# Side-chain requirements of a nanobody site on cytidine deaminase

The site examined on cytidine deaminase posed a mixed chemical problem. A strand offered backbone groups for hydrogen bonding, a neighboring helix mingled nonpolar and polar side chains, and the nearby N-terminus carried both acidic and basic residues. A binder had to cover the nonpolar patches without leaving polar groups buried and unpaired.

Target sequence: MENKKLIEMAIEARDNSSYTPYSNFKVGAAVEMEDGSVYSGGNIEISSYSPTNCAERTAIFKAVSEGHREIKKIAIVSSGGETFPCGVCRQVIREFGKDVQIIIATTPEDYKVFTLEELLPHSFGPEDLGVKNV

Starting nanobody (VHH): DVQLVESGGGLVQPGGSLRLSCAASGDISRITYMGWYRQAPGKQRELVATIYKDGSTNYADSVKGRFTISRDNAKNTVYLQMNSLRPEDTAVYYCNAAADIGLFAMRAYWGQGTLVTVSS

This is the structural model for those sequences.
């Protein structure tokens, strides 16, 4: 899928699937899996704060629940400009995508691409617990 | 489910032309786009061309001006017209479709592939 189209799906999820009554800060994410299937989601705020779920995890967990295991690309877009994933979400991305392209977007035409290593260097992963990609 | 059946591959001389076809069947009302990918031996699968539901198109830089993607809505068929073929266009060509399955998700479907060989 083209990066512009993936970002458009992230924007759609930001605008139409987020739940942000406390901050009004909306984030959308779209993940492309290894077979080209795409899952997207918005952030979900909870009034006690700590159970709040990021857009990235909403999208990734939908894909994983459908049996997918490897992320090719993830696009992230917010209502407040250029927004990077938090450290928890970087670790979750690492679990499913060592070679993932991380797209940080403001519009479908204005985005930057990062590797996971650039955003989470020397990271812990499944191979450190003896798990192979099988 | 969506089924994709490719046809039109074969052997062609450099500078020649070939037309690939991809017929879609099943739950085709949910398709948001269709396209062509190719995979040369020992290489990763790469995008060639995409046609969206609104009729807009996108091409890889390596094929712009030589390849044209088109659609016949009555036949639910997508075509790839390949002109000015080069040996580097030799690959297995795969038809692809993405279908909206609701709940902010899209599922990818793939054809079996059709071989295109460009050689003297």
């Amino acid at each position: 899928m083209e990066n512009k189209k993936l970002i458009e799906m992230a924007i759609e999820a930001r605008d139409n699937s987020s739940y942000t009554p406390y901050s009004n800060f909306k984030v959308g994410a779209a993940v492309e899996m290894e077979d080209g299937s795409v899952y997207s989601g918005g952030n979900i705020e909870i009034s006690s704060y700590s159970p709040t779920n990021c857009a990235e995890r909403t999208a990734i967990f939908k894909a994983v629940s459908e049996g997918h295991r490897e992320i090719k690309k993830i696009a992230i877009v917010s209502s407040g400009g250029e927004t990077f994933p938090c450290g928890v979400c970087r670790q979750v991305i690492r679990e499913f995508g060592k070679d993932v392209q991380i797209i940080i977007a403001t519009t479908p035409e204005d985005y930057k691409v990062f590797t996971l290593e650039e955003l989470l260097p020397h990271s812990f992963g499944p191979e450190d617990l003896g798990v192979k990609n099988v | 489910d969506v089924q994709l059946v490719e046809s039109g591959g074969g052997l062609v001389q450099p500078g020649g032309s070939l037309r690939l076809s991809c017929a879609a069947s099943g739950d085709i009302s949910r398709i948001t786009y269709m396209g062509w990918y190719r995979q040369a031996p020992g290489k990763q699968r790469e995008l060639v061309a995409t046609i969206y539901k609104d009729g807009s198109t996108n091409y890889a830089d390596s094929v712009k001006g030589r390849f044209t993607i088109s659609r016949d809505n009555a036949k639910n068929t997508v075509y790839l017209q390949m002109n000015s073929l080069r040996p580097e266009d030799t690959a297995v060509y795969y038809c692809n479709a993405a279908a909206d399955i609701g709940l902010f998700a899209m599922r990818a479907y793939w054809g079996q592939g059709t071989l295109v060989t460009v050689s003297s």

All structures and outcomes described here are computational predictions, untested by experiment. Residues are numbered sequentially along each chain, not by an antibody scheme. Every mutation was in the binder, and each candidate was built on and compared with the current lead, initially the starting nanobody.

## 1. F104V and M106T

In CDR3, F104 lay against target E12, A13, N16, S17 and S40 and hydrogen-bonded to S40 through its backbone. M106 touched target M1 and M9 and paired its backbone with V38. Together, the mutations made predicted binding far weaker, and they were discarded.

No reliable pose emerged. Both replacements were shorter and β-branched, so lost nonpolar coverage was a plausible cause, though their shares could not be separated.

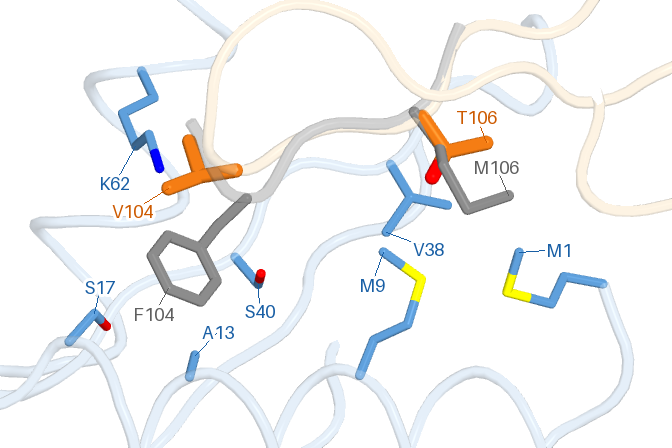
F104V and M106T overlaid on the lead's pose near target M1, M9, A13, V38 and S40, with old side chains gray, new ones orange and target residues blue. Each close-up shows one of several predicted models, with close polar atoms joined by dashes; some don't hold up in repeat predictions, and the text doesn't count them.

## 2. N58D and F104L

N58 in CDR2 rested against target E2, while F104 spanned the helix and strand. According to the structural model, the pair left binding essentially unaffected, so the current lead stayed.

D58 still touched E2, although binder Y52 lost its hydrogen bond to that residue. L104 gave up target N16 and S17 but retained E12, A13 and the bonds to S40, suggesting that leucine could fill the core of this patch.

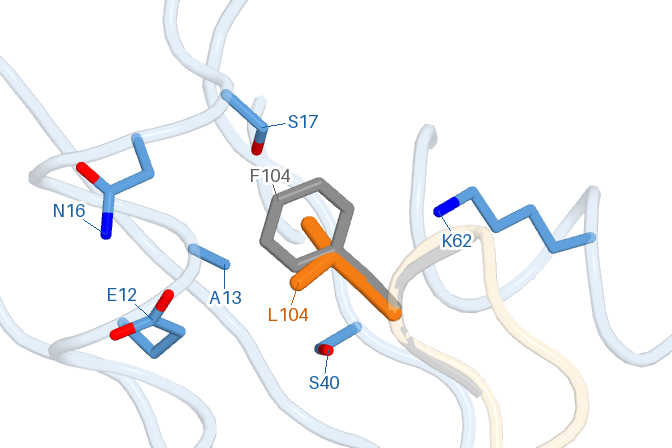
F104L beside target E12, A13, N16, S17 and S40.

## 3. Y52I and F104I

Y52 in CDR2 hydrogen-bonded to target E2 and leaned on K5; F104 covered the patch around target A13. Predicted affinity following these mutations decreased sharply from that of the current lead.

The complex could not be modelled with confidence. Since leucine had been tolerated at 104, isoleucine's branch next to the backbone may have fitted poorly, but Y52I could also have contributed.

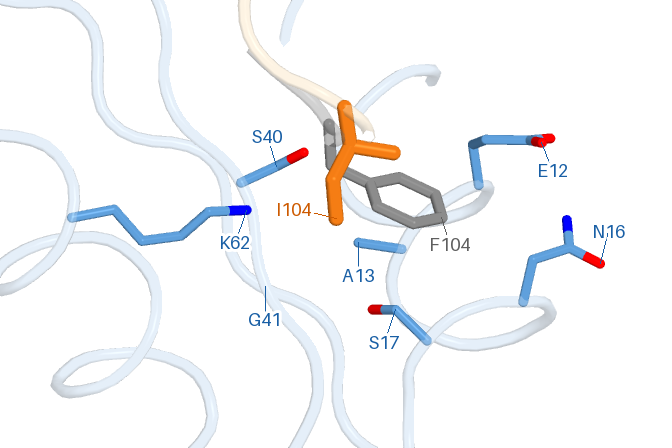
F104I overlaid on the lead's pose among target E12, A13, N16, S17 and S40.

## 4. Y33G and A108H

Y33 in CDR1 contacted target M1. A108 in CDR3 sat against target G36, with its backbone hydrogen-bonded to S37. The short version for this pair: likely much worse binding.

The pose was uncertain. Glycine removed the side chain that met M1, and histidine may have been too large to sit so close to the target strand.

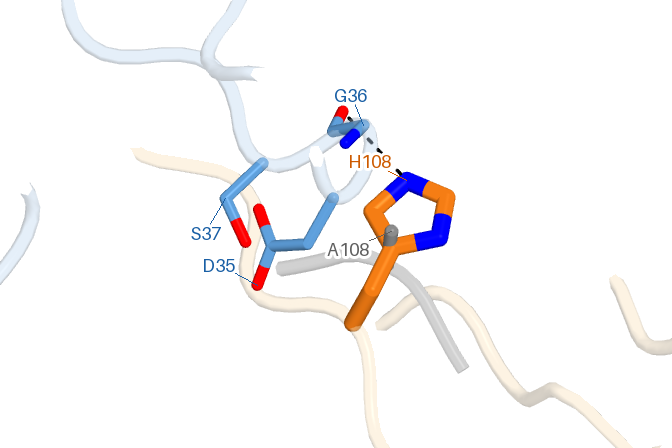
A108H beside target D35, G36 and S37.

## 5. Y52K and A108H

Y52 had engaged target E2 and K5, and A108 had adjoined target G36 and S37. This combination made computed binding much weaker.

Again, no dependable pose was found. A second large loss involving H108 cast suspicion on crowding there, although K52 might also have been repelled by target K5.

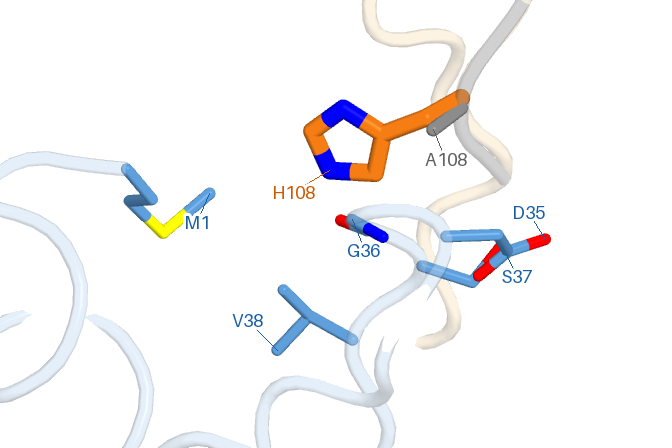
A108H overlaid on the lead's pose near target M1, D35, G36, S37 and V38.

## 6. A105G and A108R

The methyl group of A105 in CDR3 faced target Y39, while A108 lay on target G36. According to the structural model, the mutations greatly decreased binding.

The binder's placement was unresolved. Glycine may have loosened the loop and forfeited the Y39 contact, while arginine introduced another bulky side chain at 108.

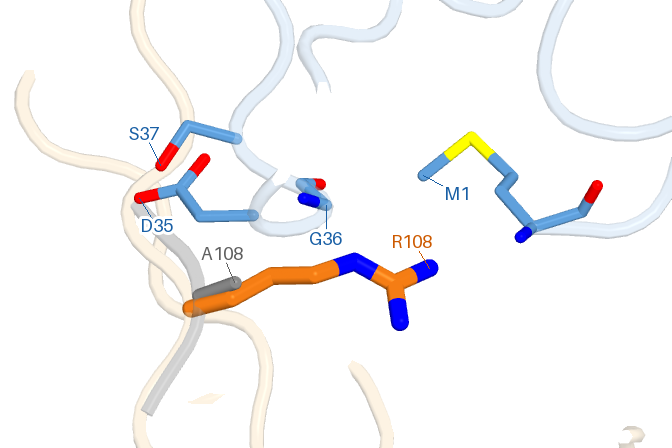
A108R overlaid on the lead's pose near target M1, D35, G36 and S37.

## 7. F104M and R107Y

F104 occupied the patch between target A13 and S40, and R107 formed a salt bridge with target E66. Relative to the current lead, affinity following the two mutations was predicted to decrease.

The model gave no trustworthy arrangement. Tyrosine could not replace the charge pairing, and flexible methionine may have filled the patch less snugly than phenylalanine or leucine.

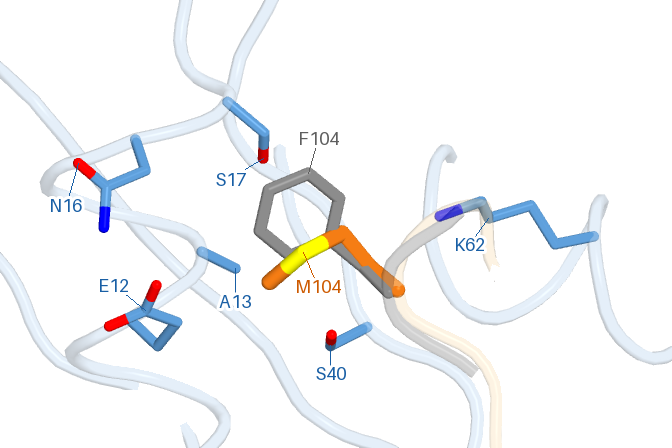
F104M among target E12, A13, N16, S17 and S40.

## 8. F104M and A108V

F104 had bridged the target's helix and strand, and A108 had met target G36 and S37. In brief, the prediction for this candidate was worse binding.

Its pose also remained doubtful. The result fitted a poor match for methionine at 104, limited room for valine at 108, or both.

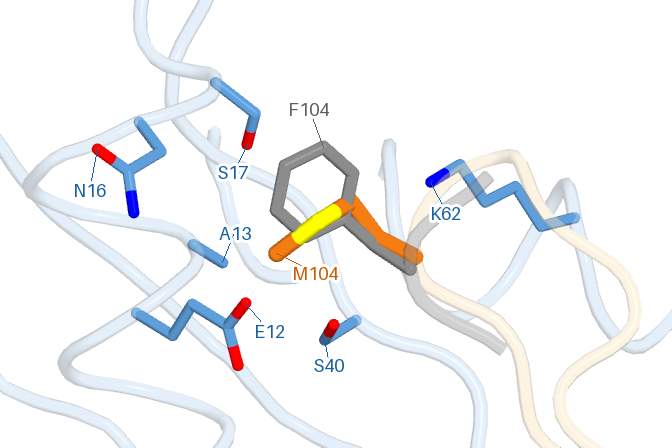
F104M beside target E12, A13, N16, S17, S40 and K62.

## 9. L103A and A105N

L103 in CDR3 hydrogen-bonded to target K62 through its backbone, and A105 touched target Y39. These mutations made no appreciable difference to predicted binding, and the current lead was retained.

A103 preserved the K62 bond, suggesting that the leucine side chain was dispensable. N105 kept Y39 and added hydrogen bonds to target K62 and the S40 backbone. Such bonds replace ones made with water, which may explain the lack of net gain.

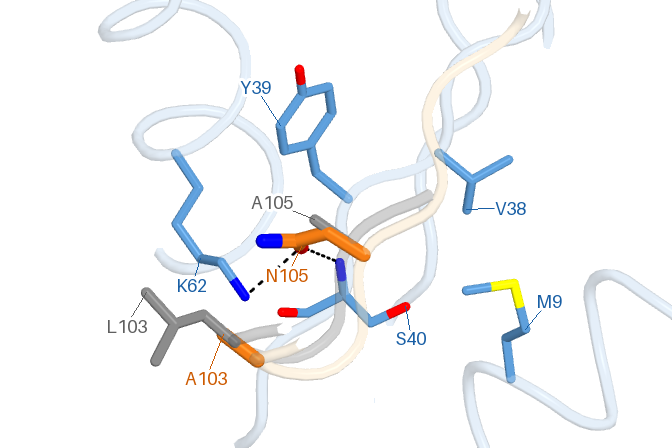
A105N and L103A near target V38, Y39, S40 and K62.

## 10. Y52F and N58D

Y52 bonded to target E2 and contacted K5, while N58 also adjoined E2. According to the structural model, the pair left binding about the same.

F52 stayed on K5 but lacked the hydroxyl needed for the E2 bond, and D58 placed a negative charge near E2. Neither apparent drawback registered overall, perhaps because water screened these groups.

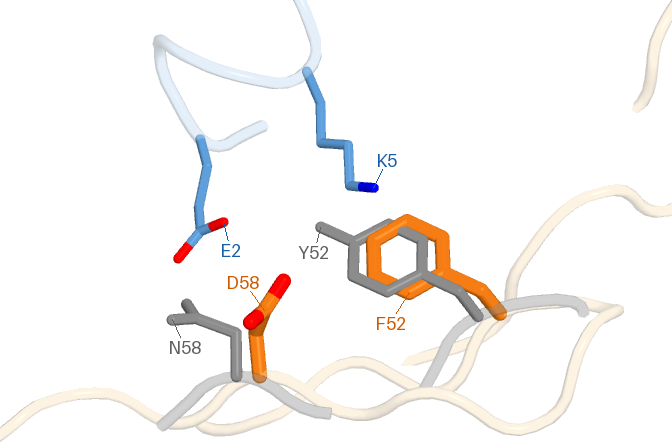
Y52F and N58D beside target E2 and K5.

## 11. N58Y and A105V

N58 lay against target E2, and A105 against target Y39. Predicted affinity following these mutations increased over that of the current lead, and this candidate took its place.

Y58 and V105 kept the same partners, although binder F104 lost one of its backbone hydrogen bonds to target S40. The larger side chains may have covered E2's aliphatic portion and Y39's ring more fully, but neither could be credited alone.

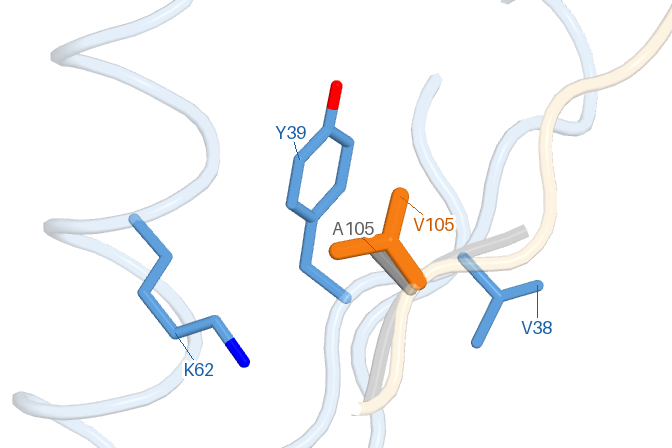
A105V near target V38, Y39 and K62.

## 12. Y52D and M106Y

In the current lead, Y52 engaged target E2 and K5, while M106 touched target M9 and paired with the V38 backbone. The short version here: likely no change in binding, so neither mutation was adopted at this step.

D52 formed a salt bridge with K5, and binder T50 gained a hydrogen bond to E2. Y106 retained its predecessor's contacts and also packed against V38. These gains may have merely offset the loss of Y52's interactions.

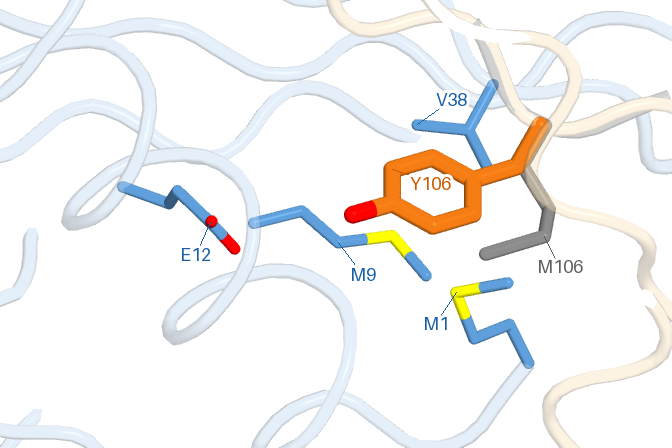
M106Y among target M1, M9, E12 and V38.

## 13. Y33V and F104V

Y33 contacted target M1, and F104 covered target E12, A13, N16, S17 and S40. Replacing both with valine made modelled binding far weaker.

No convincing pose was obtained. As in candidate 1, valine was probably too short for the patch at 104, though losing the ring at 33 may have added to the effect.

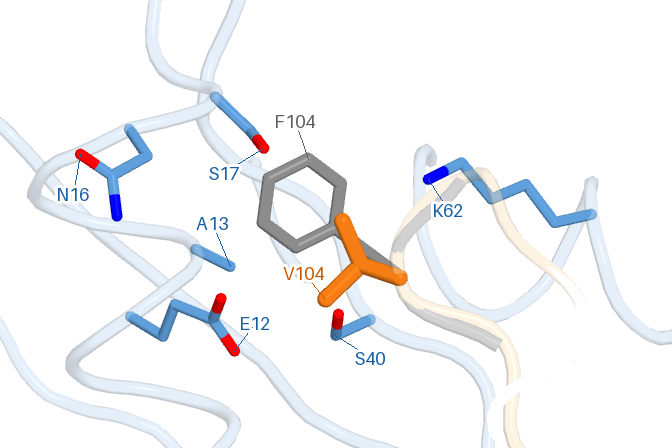
F104V beside target E12, A13, N16, S17 and S40.

## 14. F104P and R107H

Besides packing on the target helix, F104 paired its backbone with target S40; R107 formed an ion pair with target E66. According to the structural model, the mutations strongly decreased binding.

The geometry was again uncertain. Proline lacks an amide hydrogen and constrains the backbone, which may have disrupted pairing with the strand. Histidine, shorter and mostly neutral, was unlikely to sustain the salt bridge.

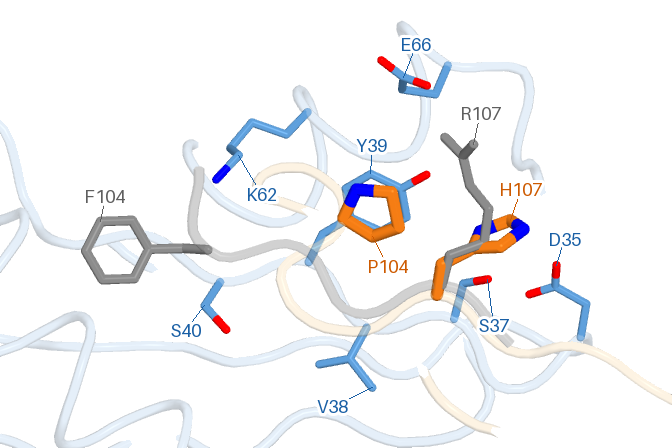
F104P and R107H overlaid on the lead's pose near target V38, Y39, S40, K62 and E66.

## 15. A98L and M106Y

A98 in CDR3 had no persistent target contact, whereas M106 met target M9 and the V38 backbone. With the current lead as reference, computed affinity following the pair increased, and both mutations were carried forward.

L98 grazed target M1, M9, G36 and S37. Y106 lay against M9 and V38 with its backbone bond intact, and binder F104 regained its lost bond to target S40. Because M106Y had brought no net gain alongside Y52D, L98 may have helped by filling space or supporting the loop, but its role was not isolated.

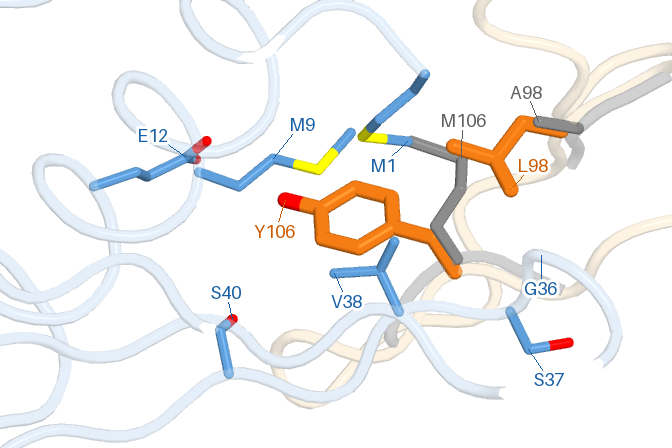
M106Y and A98L near target M1, M9, G36, S37 and V38.

## 16. Y52D and L103S

Y52 still bonded to target E2 and rested on K5, and the L103 backbone bonded to target K62. The short version for these mutations: likely better binding. This candidate became the current lead.

S103 kept the K62 bond. D52 made only glancing contact with K5, while binder Y33 newly packed against E2 and K5 and hydrogen-bonded to E2. Shrinking residue 52 may have let Y33 take over its role, and serine may have suited solvent better than leucine; the contributions were not separable.

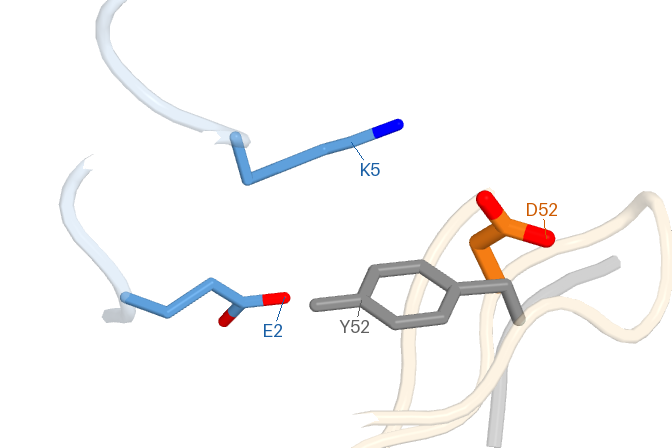
Y52D beside target E2 and K5.

## Final design and preferences of the site

Candidate 16 was the best design overall, carrying Y52D, N58Y, A98L, L103S, A105V and M106Y. It had a confidently modelled interface and was predicted to bind far better than the starting nanobody.

Final sequence: DVQLVESGGGLVQPGGSLRLSCAASGDISRITYMGWYRQAPGKQRELVATIDKDGSTYYADSVKGRFTISRDNAKNTVYLQMNSLRPEDTAVYYCNALADIGSFVYRAYWGQGTLVTVSS

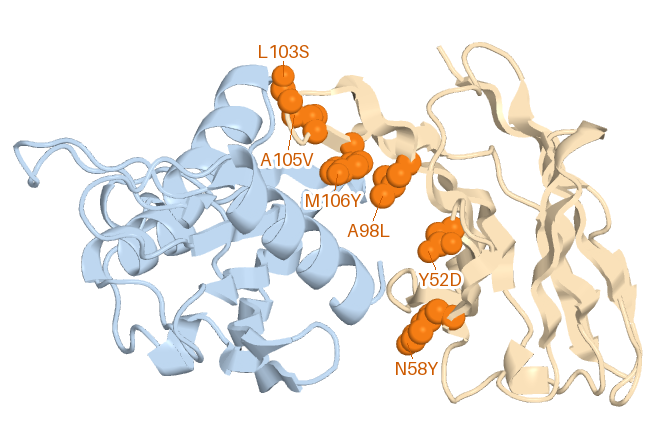
The final complex, with the target pale blue, the binder pale orange and side chains that differ from the start as orange spheres.

The predictions favored a CDR3 laid along the target strand, with the backbones of binder residues 104, 106 and 108 hydrogen-bonded to target S40, V38 and S37. Position 104 suited phenylalanine, or leucine, against the target helix. The best combination had valine at 105 on target Y39, tyrosine at 106 on target M9 and V38, leucine at 98 and alanine at 108. Position 103 bound target K62 through its backbone and accepted small side chains.

Around the target's N-terminus, the predictions favored hydroxyl-bearing and aromatic partners: binder Y33 and T50 hydrogen-bonded to E2, and Y58 packed against it. Position 52 accepted tyrosine, phenylalanine or aspartate. The framework also contributed, with L47 touching target M1 and E2, and Y37 and W110 bonding to the backbones of target M1 and D35.

The predictions argued against valine, isoleucine, methionine or proline at 104, larger residues at 108, and removal of the ring at 33. Replacing R107 also coincided with predicted losses, although its salt bridge was not among the final contacts. Because every candidate carried two mutations, these cautions remained inferences about individual positions.